Editing a minibinder against a Clostridium ESAT-6-like protein

The target is an ESAT-6-like protein from Clostridium, or possibly one domain of it.

Target sequence: MDFSVDPCKLREAEALYKESIDTLEDARIAINNSLKELREESWEGKTKDRFFDVVYLDWDKGLGEHIKKIEFLRCILSKVADKMETIESQGEAFGDRL

Starting binder: DFLEFLEEAAESASSEEMFFIFLHALLFFLLAGDEEGMREVYRMYMEYAEDEEEKKIMKKLYKTVLEVMKKKEKKKKKKQ

Here is the predicted structure of the unmutated complex.
């Protein structure tokens, strides 16, 4: 198998993960605001109090944990890209001295 | 096919499970920037869902997620 991985492609993937994290955070905030508005407008819907107080809160916590997992993967990509760039730089420096 | 997976899940899931599976599907298409896919997820949910209060909530959230997608598209055009 080819062991050389293009660090530019890793940086592109890292940027996509970062964009995805930002988008999910924006969606999370927007969803929370819309549910707050809906709850304030629809208090007569008392059969849904469990939905707002328990089920949605569990979902929101789960989404936050999912975003943290994506951030962890982004960090791994960043560190791998750092290592690959270091290896390439060391190879180039060695070749320059020959 | 992802939409076929959603349909199969909708037939076997509880009302709460179906709601959150479809909400995650909206977020999937948000990340893909695929408005048509997002619309199909919403249409399928409204076809299979039976709880009117959950449908009301999903309608609001669909519009919310779509607005997030549209705002992201506008920001990209401004930077270019």
């Amino acid at each position: 198998m080819d062991f050389s991985v293009d660090p530019c492609k890793l940086r592109e993937a890292e940027a996509l993960y970062k964009e995805s994290i930002d988008t999910l955070e924006d969606a999370r905030i927007a969803i929370n605001n819309s549910l707050k508005e809906l709850r304030e407008e629809s208090w007569e819907g008392k059969t849904k109090d469990r939905f707002f107080d328990v089920v949605y809160l569990d979902w929101d916590k789960g989404l936050g944990e999912h975003i943290k997992k994506i951030e962890f993967l982004r960090c791994i990509l960043s560190k791998v890209a750092d290592k690959m760039e270091t290896i390439e730089s060391q190879g180039e420096a060695f070749g320059d001295r020959l | 096919d992802f939409l076929e997976f959603l349909e199969e899940a909708a037939e076997s899931a509880s009302s709460e499970e179906m709601f959150f599976i479809f909400l995650h599907a909206l977020l999937f298409f948000l990340l893909a920037g695929d408005e048509e896919g997002m619309r199909e997820v919403y249409r399928m949910y409204m076809e299979y869902a039976e709880d009117e209060e959950e449908k009301k909530i999903m309608k609001k959230l669909y519009k919310t997620v779509l607005e997030v997608m549209k705002k992201k598209e506008k920001k990209k055009k401004k930077k270019q």

All structures and outcomes here are computed predictions, and none has been measured in the laboratory.

Problem: What do p.Leu31Arg, p.Lys60Thr and p.Val65Glu do to the starting binder?

Solution: Predicted affinity falls sharply, and no reliable complex emerges. Originally, binder Leu31 rests on target Ser20, Thr23 and Leu24, binder Val65 touches target Ile31, and binder Lys60 pairs with target Glu37. Putting charges in two hydrophobic contacts while removing a salt bridge probably explains the loss.

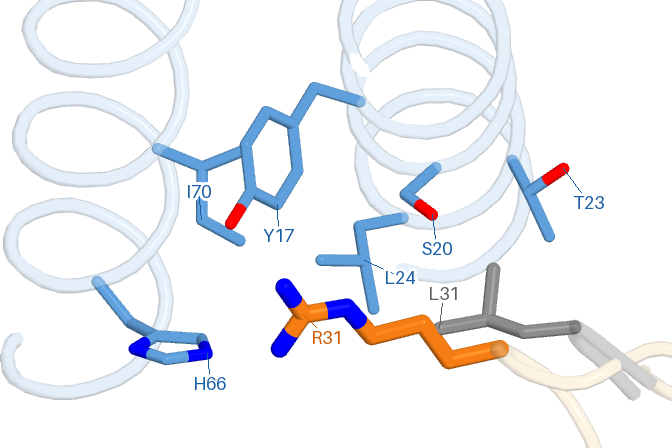
Close-up of p.Leu31Arg with target Ser20, Thr23 and Leu24, showing the old side chain in gray, the new in orange and target residues in blue. Here and below, any dashes link polar atoms that lie close in one sampled model; a bond that most other predictions lack is treated as absent in the text.

Problem: How does the starting binder respond to p.Leu23Gly, p.His24Tyr and p.Lys72Arg?

Solution: Predicted affinity rises, making this the best design so far. In binder helix 2, Gly23 nearly gives up leucine's contact with target Trp59, but Tyr24 extends beyond histidine's reach, lying against target Trp59 and Leu63 and hydrogen-bonding to their backbone. In binder helix 4, Arg72 keeps lysine's salt bridge to target Asp26, adds one to Glu19 and hydrogen-bonds to Thr23. Arginine's broad charged tip seems suited to this acidic patch, though no edit can be credited alone.

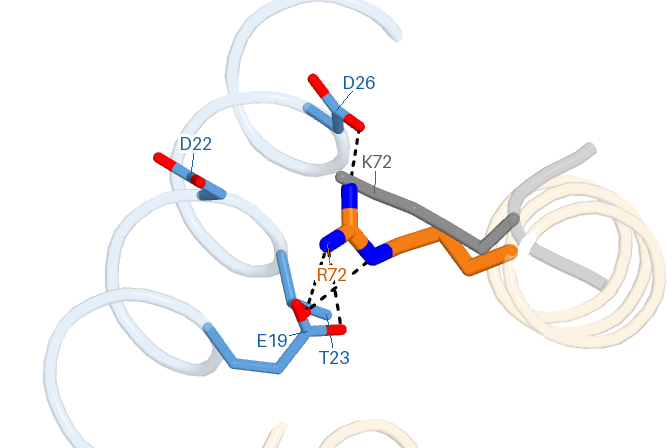
Close-up of p.Lys72Arg with target Glu19, Asp22, Thr23 and Asp26.

Problem: What follows from p.Leu30Ser and p.Arg72Glu?

Solution: There is a large fall in predicted affinity, with no dependable binding arrangement. Serine offers less surface than binder Leu30 laid against target Thr23. Glutamate replaces the arginine that bridged target Glu19 and Asp26, likely turning attraction into repulsion.

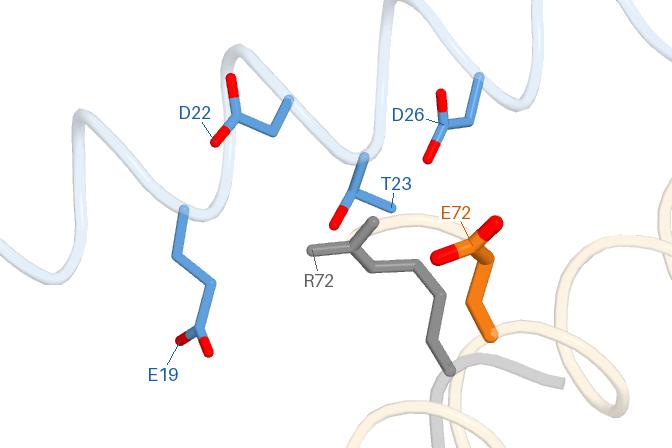
Close-up of p.Arg72Glu with target Glu19, Asp22, Thr23 and Asp26.

Problem: How do p.Glu16Tyr, p.Tyr24Phe, p.Leu27Phe and p.Glu53Tyr compare with the best design so far?

Solution: Predicted affinity falls. Binder Phe27 reaches further, to target Ala27 and Ile31, and binder Tyr53 spreads over target Trp43, Phe51 and Phe52. However, binder Phe24 lacks the hydroxyl that bonded to the target backbone, and binder Tyr16 trades a salt bridge with target Arg50 for a hydrogen bond to Asp58. The added aromatic packing apparently cannot offset the lost polar contacts or possible crowding.

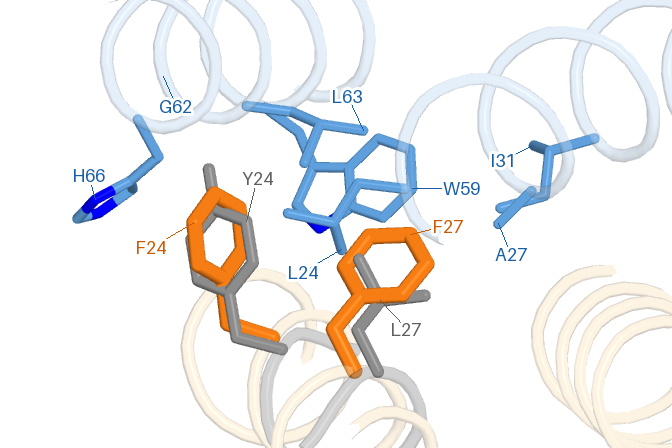
Close-up of p.Leu27Phe and p.Tyr24Phe with target Leu24, Ile31, Trp59 and Leu63.

Problem: What is the effect of p.Phe20Thr, p.Arg72Lys and p.Glu73Lys?

Solution: Predicted affinity barely moves, and the edits are not kept. Binder Thr20 loses phenylalanine's contacts with target Val55 and Asp58, but its backbone still bonds to Trp59. Binder Lys72 holds target Asp26 while releasing Glu19, and binder position 73 makes no lasting contact either way. The ring at 20 therefore looks dispensable, and lysine seems workable at 72.

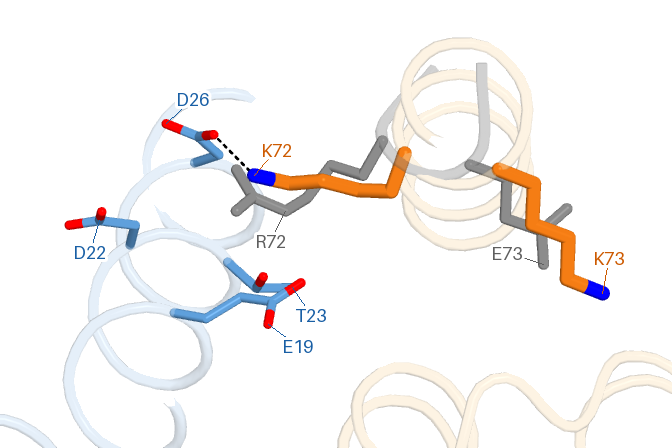
Close-up of p.Arg72Lys and p.Glu73Lys with target Glu19, Asp22, Thr23 and Asp26.

Problem: Where do p.Leu30Phe, p.Leu31Met and p.Lys60Glu lead?

Solution: Predicted affinity falls steeply, leaving the binder without a trustworthy placement. The two binder leucines had covered target Thr23, with Leu31 also touching Ser20 and Leu24, and differently shaped replacements may fit poorly. Glutamate at binder position 60 would also put a negative charge where lysine paired with target Glu37.

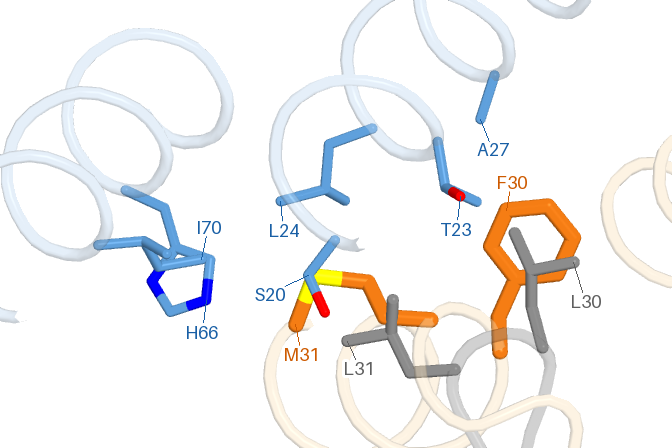
Close-up of p.Leu31Met and p.Leu30Phe with target Ser20, Thr23, Leu24 and Ala27.

Problem: What happens with p.Glu16Met, p.Leu27His and p.Thr64His?

Solution: Predicted affinity falls a long way, and the complex becomes uncertain. Methionine cannot retain binder Glu16's salt bridge to target Arg50. One polar histidine replaces binder Leu27 among the hydrophobic target residues Leu24, Trp59 and Leu63. The other may be too bulky where binder Thr64 nestled against target Ala30 and Ile31 and bonded to Ser34.

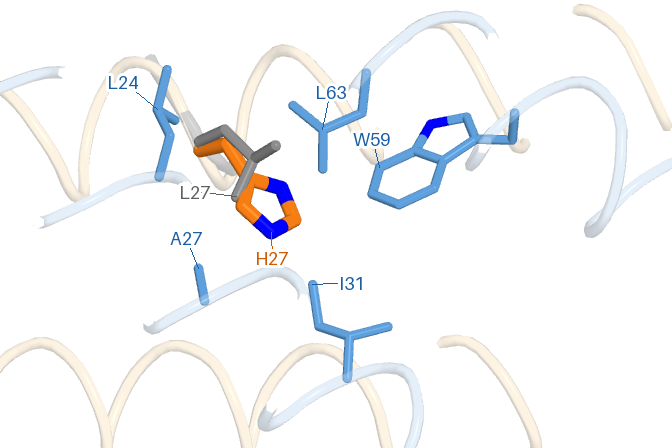
Close-up of p.Leu27His, overlaid on the earlier design's pose, with target Leu24, Trp59 and Leu63.

Problem: How does the binder fare with p.Phe20Leu, p.Ile57Asp and p.Val68Ala?

Solution: Its predicted affinity falls sharply, and no convincing complex forms. Binder Ile57 had touched target Trp43 and Phe51, an oily setting where aspartate would be costly to bury. Alanine also shortens binder Val68, which met target Ala27. These seem likelier causes than the edit at 20, where an earlier variant tolerated losing the ring.

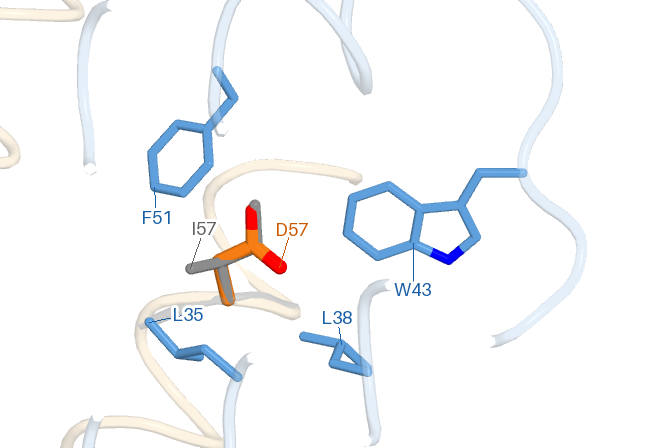
Close-up of p.Ile57Asp, overlaid on the earlier design's pose, with target Leu35, Leu38, Trp43 and Phe51.

Problem: What comes of pairing p.Phe20Ser with p.Lys60Arg?

Solution: Predicted affinity rises, and both edits join the best design so far. Binder Ser20 sheds the ring's packing but preserves its backbone hydrogen bond to target Trp59. Binder Arg60 lies along target Ser34, Leu35 and Leu38 as lysine did, switches its salt bridge from Glu37 to Glu41, and adds a hydrogen bond to the backbone of Ser34. That extra anchoring may help, although the edits are not tested separately.

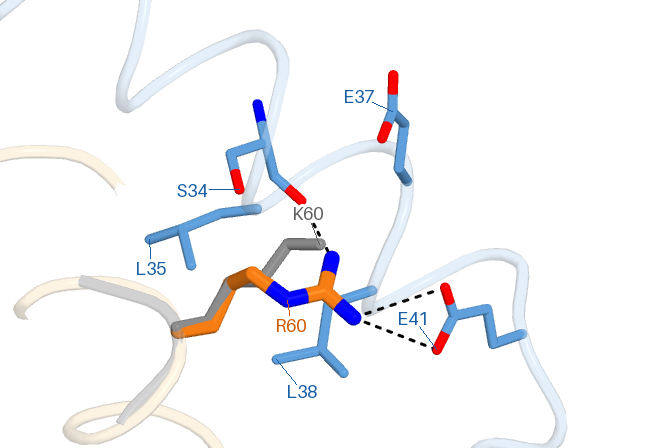
Close-up of p.Lys60Arg with target Ser34, Leu35, Glu37, Leu38 and Glu41.

Problem: What do p.Glu54Ser and p.Ile57Met change?

Solution: Together they bring a fall in predicted affinity. Binder Glu54 had paired with target Lys48 and touched Phe51, whereas the short, neutral serine makes no lasting contact. Binder Met57 keeps target Phe51 and Phe52 but loses Leu35 and Leu38, suggesting that a flexible chain fills this site less well than branched isoleucine.

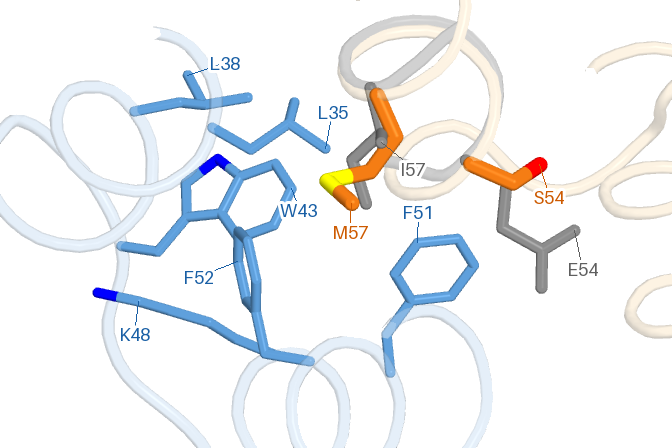
Close-up of p.Ile57Met and p.Glu54Ser with target Leu35, Leu38, Lys48, Phe51 and Phe52.

Problem: What results from p.Glu16Val and p.Ile57Glu?

Solution: Predicted affinity falls heavily, and the binder finds no reliable position. Valine removes the acid at binder position 16, beside target Val55. Glutamate puts a charge where binder Ile57 sat among target Leu35, Leu38, Phe51 and Phe52. Both acids tried at 57 accompany large losses, which suggests this pocket disfavors negative charge.

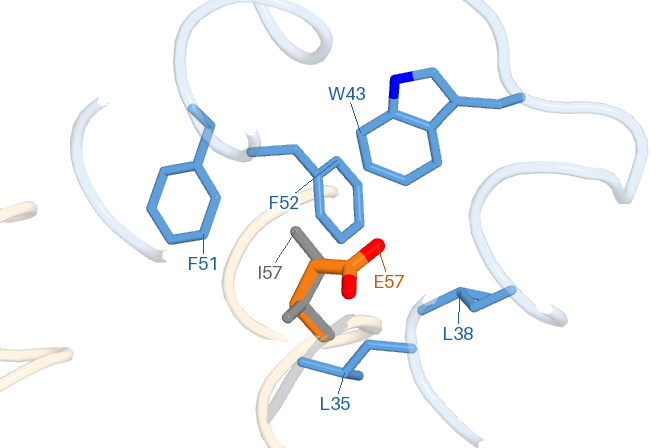
Close-up of p.Ile57Glu, overlaid on the earlier design's pose, with target Leu35, Leu38, Phe51 and Phe52.

Problem: How do p.Glu53Arg, p.Ile57Phe, p.Arg60Met and p.Arg72Glu play out?

Solution: The combination makes predicted affinity fall. Binder Arg53 touches target Trp43 where glutamate touched Lys48, and binder Phe57 stays in the hydrophobic pocket, exchanging target Phe51 for Trp43. Binder Met60 loses both the salt bridge to target Glu41 and the bond to Ser34, while binder Glu72 sits near the like-charged target Asp26. Removing both arginine anchors is a plausible cause.

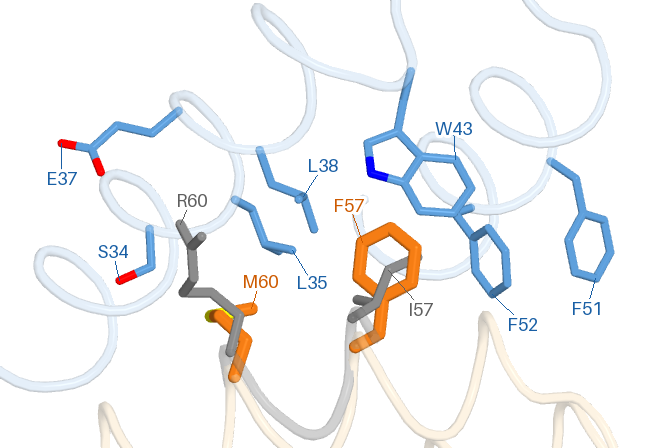
Close-up of p.Ile57Phe and p.Arg60Met with target Ser34, Leu35, Leu38, Trp43 and Phe52.

Problem: What about p.Ser20Asp, p.Leu30Phe, p.Glu54His and p.Leu61Met?

Solution: Predicted affinity falls markedly. Binder Phe30 adds contact with target Ala27, and binder Met61 reaches past target Ile31 to Leu35 and Trp59. Yet binder Asp20 loses the backbone bond to target Trp59 and sets a charge against that residue, while binder His54 gives up the salt bridge to target Lys48. These polar changes may matter more than the wider packing.

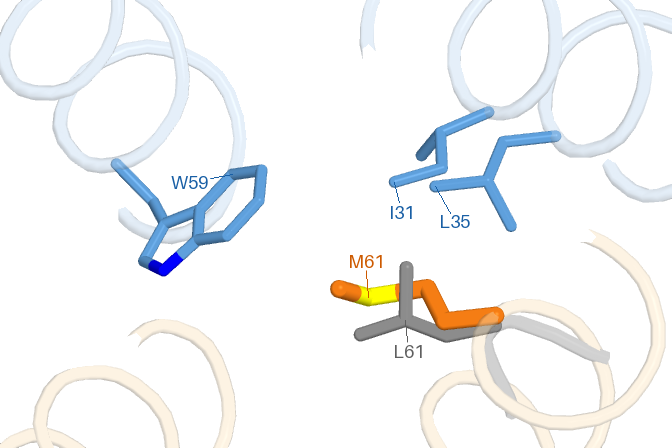
Close-up of p.Leu61Met with target Ile31, Leu35 and Trp59.

Problem: What do p.Glu16Asp, p.Phe28Glu, p.Glu53Phe and p.Ile57Val do together?

Solution: Predicted affinity rises, and all are carried into the best design so far. Binder Asp16 restores a salt bridge to target Arg50 that glutamate was no longer making. Binder Phe53 keeps contact with target Lys48 and adds Phe51 and Phe52, plausibly a good aromatic match. The smaller binder Val57 releases target Phe52 but retains Leu35, Leu38 and Phe51. Binder position 28 has no steady target contact before or after, so contacts cannot explain its role.

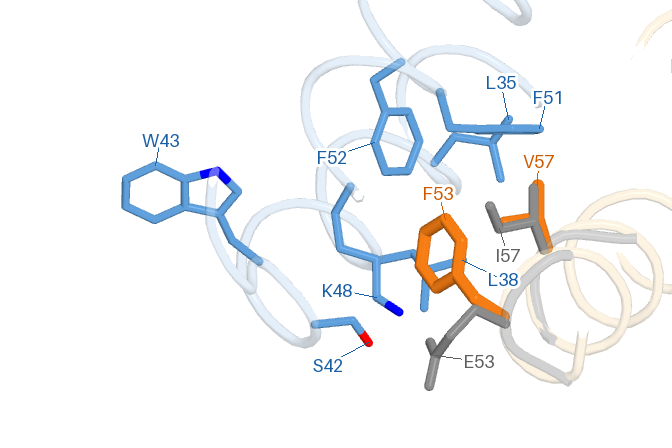
Close-up of p.Ile57Val and p.Glu53Phe with target Leu35, Leu38, Lys48, Phe51 and Phe52.

Problem: How does the design respond to p.Leu61Ile and p.Glu73Leu?

Solution: Predicted affinity is essentially unchanged, so the best design so far stands. Binder Ile61 keeps target Ile31 and adds Leu35, while position 73 remains out of steady contact. Salt bridges appear from binder Lys56 and Arg60 to target Glu41 and Glu37, respectively, without evident benefit. Either branched hydrophobic residue seems acceptable at 61.

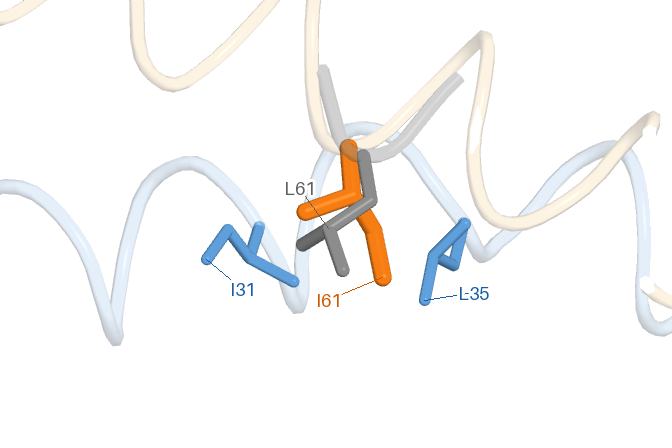
Close-up of p.Leu61Ile with target Ile31 and Leu35.

Problem: What is the outcome of p.Leu27Phe, p.Phe53Tyr and p.Lys76Phe?

Solution: Predicted affinity falls sharply. Binder Phe27 again adds target Ala27 and Ile31, but binder Ser20 loses its backbone bond to target Trp59. That bond also vanished in the earlier Phe27 variant, hinting that the ring displaces the helix. Binder Tyr53 trades target Phe51 for Trp43, and binder Phe76 forfeits lysine's salt bridge to target Glu19, so the cause may be shared.

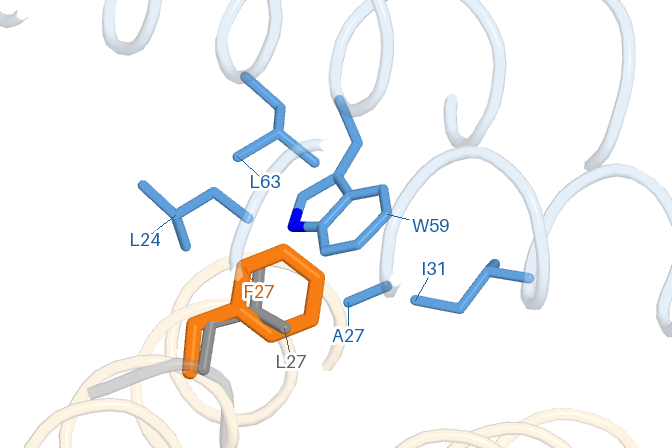
Close-up of p.Leu27Phe with target Leu24, Ala27, Ile31, Trp59 and Leu63.

The best design overall comes from the fourteenth trial, with a confidently modelled interface and predicted affinity far above the start. It carries p.Glu16Asp, p.Phe20Ser, p.Leu23Gly, p.His24Tyr, p.Phe28Glu, p.Glu53Phe, p.Ile57Val, p.Lys60Arg and p.Lys72Arg.

Final binder: DFLEFLEEAAESASSDEMFSIFGYALLEFLLAGDEEGMREVYRMYMEYAEDEFEKKVMKRLYKTVLEVMKKREKKKKKKQ

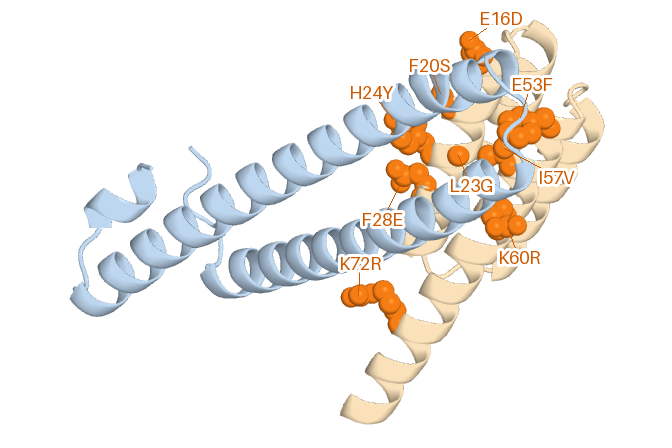
The whole final complex, with the target pale blue, the binder pale orange and side chains that differ from the start as orange spheres.

The predictions favor a hydrophobic center presented by binder helices 2 and 4, though grouped edits leave individual contributions uncertain. Binder leucines 27, 30 and 31 cover target Thr23, Leu24, Trp59 and Leu63. Branched hydrophobic residues at binder 57, 61, 65 and 68 meet target Leu35, Leu38, Ile31 and Ala27, and binder Phe53 meets target Phe51 and Phe52.

Around this center, they favor binder Tyr24 and a small, neutral residue at 20 for hydrogen bonds involving target Trp59, and binder Thr64 for target Ser34. Positive side chains suit binder 60, 72 and 76, facing target Glu41, Asp26 and Glu19, with arginine at 60 and 72 in the best design. Acids suit binder 16 and 54, near target Arg50 and Lys48. The predictions argue against charges in the hydrophobic center, acids at binder 60 or 72, and rings at binder 27 or 30, even where they add contacts.